# Tuning a nanobody against YuzD

A tryptophan, with its broad aromatic ring, stands out on a helix of YuzD, a putative disulfide oxidoreductase from Bacillus subtilis and the target of this nanobody. All structures and binding effects here come from computational prediction rather than experiment.

Target: MMKPVMLSVYGAENVCASCVNMPTAKDTYEWLEAALKRKYPNQPFEMQYIDIHEPPDNEHAKELAEKIRNDEYFYPLVLVEDKIVGEGNPKLKDVYEEMEKHGYTENR

Starting nanobody: QWQLVESGGGLVQAGGSLRLSCTASGFDIDDYYAGWYRQTAGNEREWVAFINYEDYTKYADSVKGRFTISRDNAKNTVYLQMNSLKPEDTAVYYCAAKEASGTNKVHWGQGTPVTVSS

Predicted structure:
Amino acid sequence: MMKPVMLSVYGAENVCASCVNMPTAKDTYEWLEAALKRKYPNQPFEMQYIDIHEPPDNEHAKELAEKIRNDEYFYPLVLVEDKIVGEGNPKLKDVYEEMEKHGYTENR
Amino acid sequence: QWQLVESGGGLVQAGGSLRLSCTASGFDIDDYYAGWYRQTAGNEREWVAFINYEDYTKYADSVKGRFTISRDNAKNTVYLQMNSLKPEDTAVYYCAAKEASGTNKVHWGQGTPVTVSS
């Protein structure tokens, strides 16, 4: 029996009011969710968005958020479970490949 | 070095259509988020639309249903198809590309003016 995997998108939103309204980490979260729902329409998965400045109260998320703030990784950073599958511009191919290792199959 | 060049602007009657093109040189547009912005005199640039490297698109509410952003990676070009144009669409239109990582630096084109007459 397959349990839903957790996808995590780490990022920060622009704080500069005059900045260009270009894609944000939340935009990455939204399009990944839409793409995965289309690819695996009958296989549930969970997603969370993690603000690197206000991570949830667990050790792994706090450590990774700190590494991103210290420029060890680029954001948006995307994980399937605990595995980083993309940083900066995640590719759908890499996300799908990791999802399929967890038993997901297209059109189920 | 890195350049974005817009074309396709001009004068058009209300209700008409234009297609803007933005061609990248010095880098591959398919690794970037690409977008269109517009600016009227005395105002800040207003976001219009973007397309990411996986063809996800998003539009400002003021242009939804009238404008379509698309990309042709073989020509290293991004398009904005503008239909049902209104006088309030009059502006200088800028192409922009956002780097995939790092500082979120935005590269800008020179702009192409669009005038929609009533």

Numbering runs sequentially along each chain, without an antibody scheme. Each trial mutates the working design, the best nanobody so far.

## Y to W at position 33

What happens with Y to W at position 33, in CDR1? Predicted binding increases greatly. The starting nanobody has no reliable placement, whereas W33 rests against the target's P23, D27, T28 and W31. The larger ring plausibly covers this patch better. The mutation is kept.

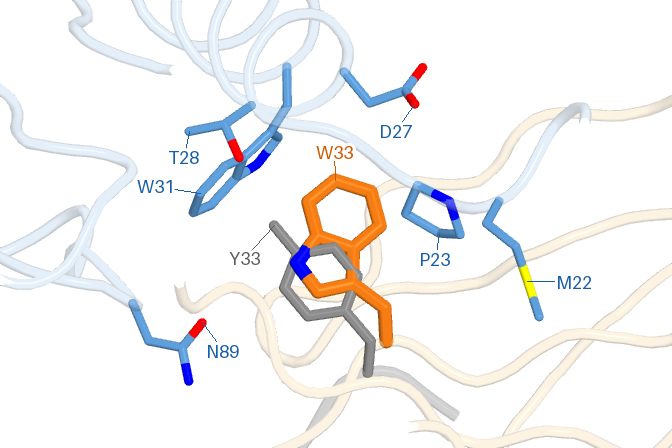
Y to W at position 33, old side chain gray and new orange, with target residues including P23, D27, T28 and W31 in blue. Throughout, dashed lines are the polar contacts of just the one model drawn; the text follows the consensus of the predictions, so the two can differ.

## N to D at position 104

The verdict on N to D at position 104, in CDR3? Detrimental, by prediction. N104 only grazes target Y75, and D104 finds no lasting partner. The nanobody shifts, losing the salt bridge between its K58 and target E30. N104 stays.

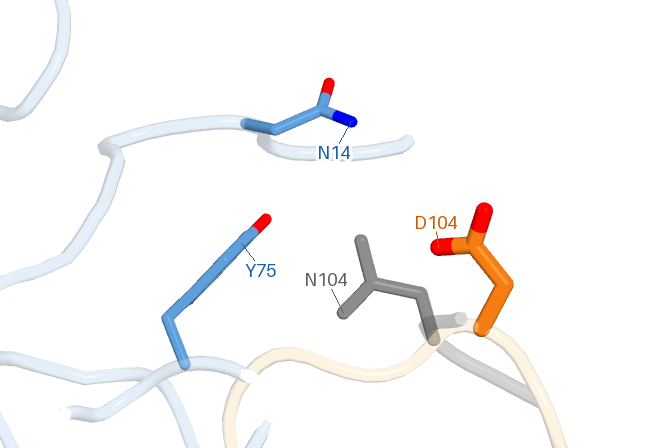
N to D at position 104, with target N14 and Y75.

## Y to N at position 53

Say CDR2 receives Y to N at position 53: gain, loss or no real change? A slight predicted loss. Y53 lies against target W31 and N89 and hydrogen-bonds to the backbone of P90. The smaller asparagine keeps only the N89 contact, and is dropped.

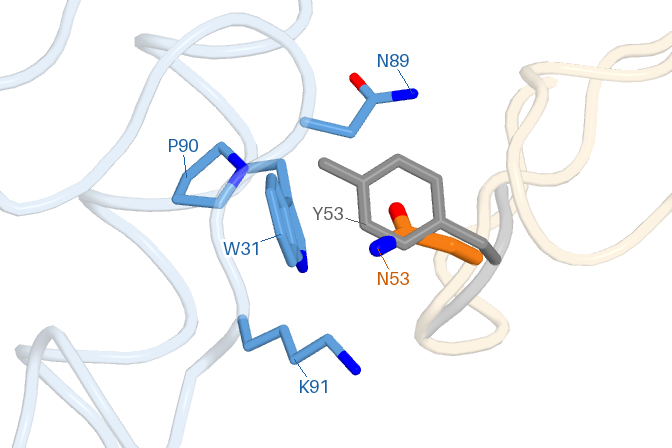
Y to N at position 53, with target W31, N89, P90 and K91.

## V to I at position 106

Is V to I at position 106, in CDR3, a gain, a loss or a wash? A slight predicted gain. Both side chains touch target M22, and isoleucine's extra carbon may fit that hydrophobic neighbor more snugly. I106 joins the working design.

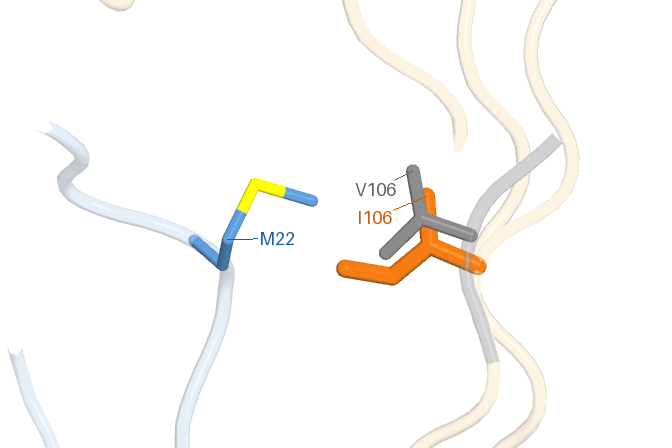
V to I at position 106, with target M22.

## A to T at position 100

Is A to T at position 100, in CDR3, harmful or helpful? Neither, in the model. Threonine turns a packing contact with target N89 into a hydrogen bond, but the binder's D31 loses its backbone bond to the same residue. The two may cancel, and A100 stays.

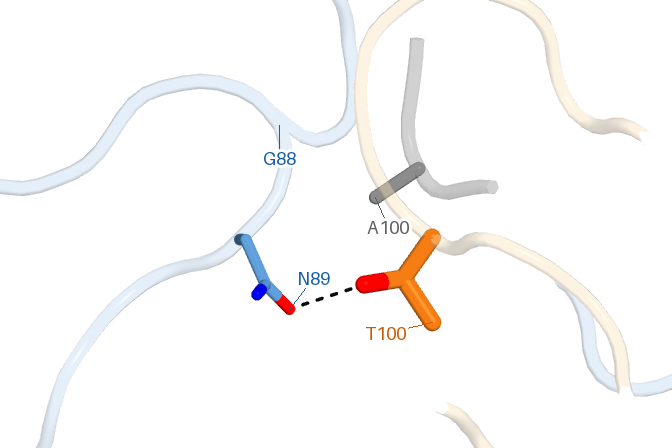
A to T at position 100, with target G88 and N89.

## Y to P at position 53

Can Y to P at position 53 be called beneficial? No, it is predicted to matter little. Proline gives up tyrosine's contacts with target W31, N89, P90 and K91. The nanobody repositions, and new contacts, including a hydrogen bond from its Y37 to the target's M22 backbone, may compensate. Y53 remains.

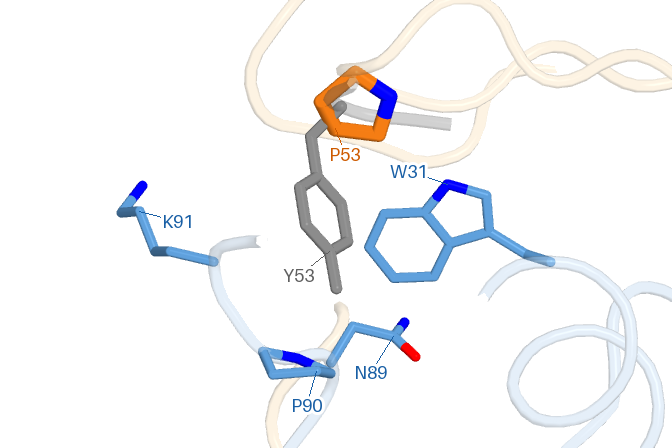
Y to P at position 53, with target W31, N89, P90 and K91.

## G to S at position 102, N to D at position 104

What happens when CDR3 takes G to S at position 102 and N to D at position 104? Predicted binding stays put. S102 bonds to target Y75 through its backbone, as glycine does, and also leans against it, while D104 again lacks a stable partner. Serine may offset the aspartate's cost. Neither is kept.

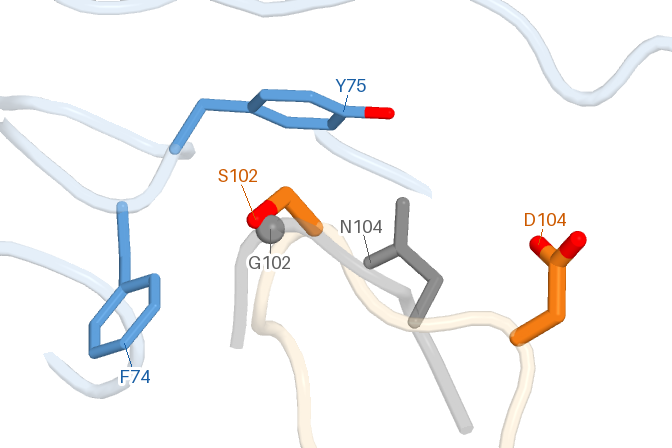
G to S at position 102 and N to D at position 104, with target F74 and Y75.

## G to S at position 102, I to V at position 106

The verdict on G to S at position 102 with I to V at position 106? Neutral, by prediction. Serine adds packing and hydrogen bonding at target Y75, while valine meets target V20 instead of M22. A small gain may balance a small loss, and the working design is unchanged.

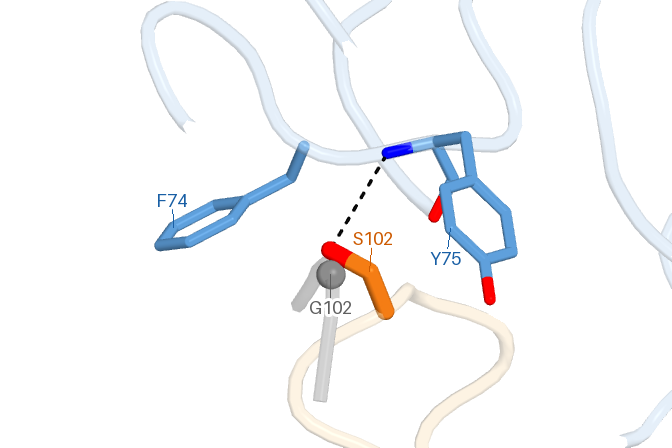
G to S at position 102, with target F74 and Y75.

## Y to E at position 53, G to M at position 102

Say Y to E at position 53 accompanies G to M at position 102: gain, loss or no real change? A predicted loss. Glutamate merely brushes target W31 and P90, methionine trades the backbone bond to target Y75 for a glancing touch on F74, and the nanobody moves. Either mutation could be responsible, and both are dropped.

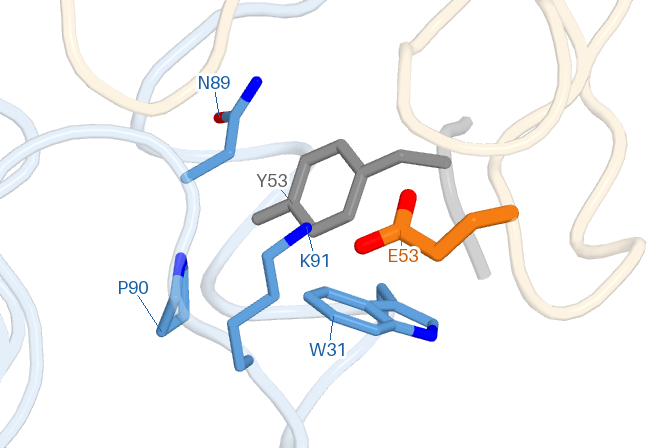
Y to E at position 53, with target W31, N89, P90 and K91.

## F to Y at position 50, Y to Q at position 53

A quick check on F to Y at position 50 with Y to Q at position 53, both in CDR2: gain, loss or wash? A loss, in the model. Y50 adds a hydrogen bond to target D27, and Q53 keeps the bond to target P90. However, the pose changes and the binder's W33 comes off target D27 and T28, which may outweigh the new bonding. Neither is kept.

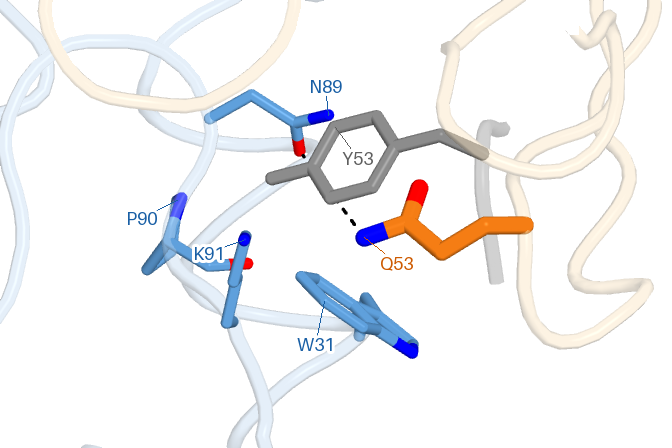
Y to Q at position 53, with target W31, N89, P90 and K91.

## W to A at position 33, N to E at position 52

Is W to A at position 33 with N to E at position 52, in CDR2, harmful or helpful? Very harmful, by prediction. Both original residues touch target W31, and without them the nanobody cannot be reliably placed. Losing the large ring is a likely cause, though the added charge may contribute. Both are discarded.

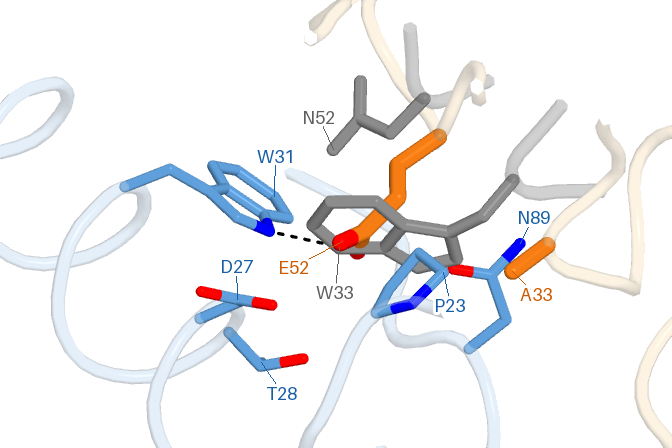
W to A at position 33 and N to E at position 52, with target P23, D27, T28, W31 and N89.

## G to S at position 102, T to R at position 103

Can G to S at position 102 with T to R at position 103 be called beneficial? Yes, the predicted gain is large. Serine again adds contacts at target Y75. Where T103 has no lasting partner, R103 lies against target F74, an aromatic surface that can suit arginine's flat, charged tip. Neither mutation is tested alone, so they share the credit, and both are kept.

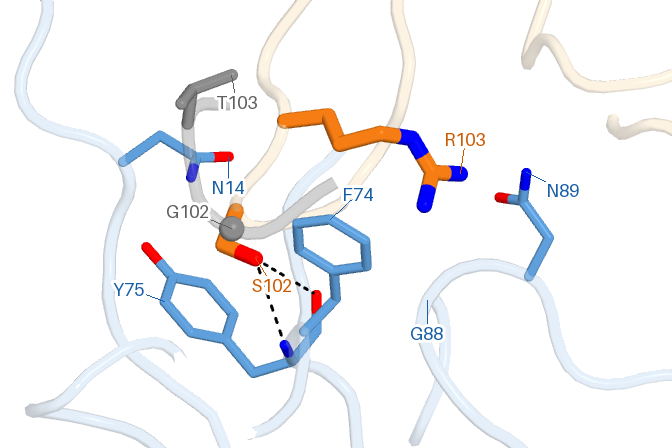
G to S at position 102 and T to R at position 103, with target residues including F74 and Y75.

## E to D at position 99

What happens with E to D at position 99, in CDR3? Predicted binding decreases. Both residues only skim target N89, so local contacts do not explain it. Elsewhere, the binder's W33 and Y53 lose packing against target W31 and P90, respectively. E99 stays.

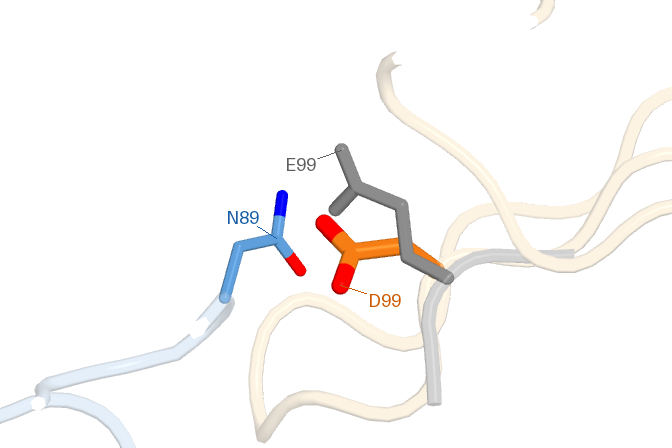
E to D at position 99, with target N89.

## Y to F at position 53

The verdict on Y to F at position 53? Strongly detrimental, by prediction. Without its hydroxyl, the ring still meets target W31 and N89 but loses K91 and P90, including the backbone hydrogen bond. That bond alone is an incomplete explanation, since asparagine and proline lose it at little or no cost in earlier working designs. Y53 stays.

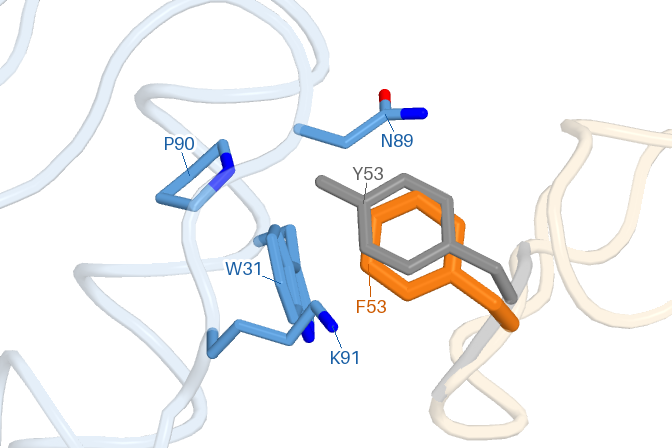
Y to F at position 53, with target W31, N89, P90 and K91.

## What YuzD wants from a binder

The best design carries W33, S102, R103 and I106, and is predicted to bind far better than the start.

Final sequence: QWQLVESGGGLVQAGGSLRLSCTASGFDIDDYWAGWYRQTAGNEREWVAFINYEDYTKYADSVKGRFTISRDNAKNTVYLQMNSLKPEDTAVYYCAAKEASSRNKIHWGQGTPVTVSS

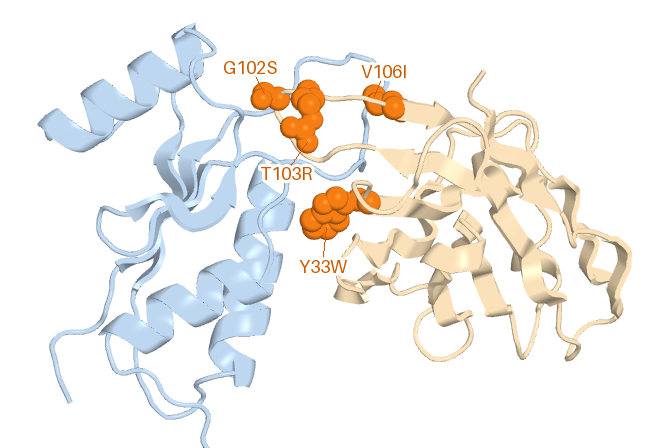
The final complex, target pale blue and binder pale orange, with side chains that differ from the start as orange spheres.

The predictions favor tryptophan at binder position 33, spanning target P23, D27, T28 and W31, and tyrosine at 53, bridging target W31 and the loop around P90. In CDR3, they favor serine at 102 paired with arginine at 103 against target Y75 and F74, and mildly prefer isoleucine at 106 against target M22.

They argue against replacing W33 and N52 with alanine and glutamate, against phenylalanine at 53, and against aspartate alone at 99 or 104. Added hydrogen bonds do not reliably improve predicted binding when existing contacts are lost along the way.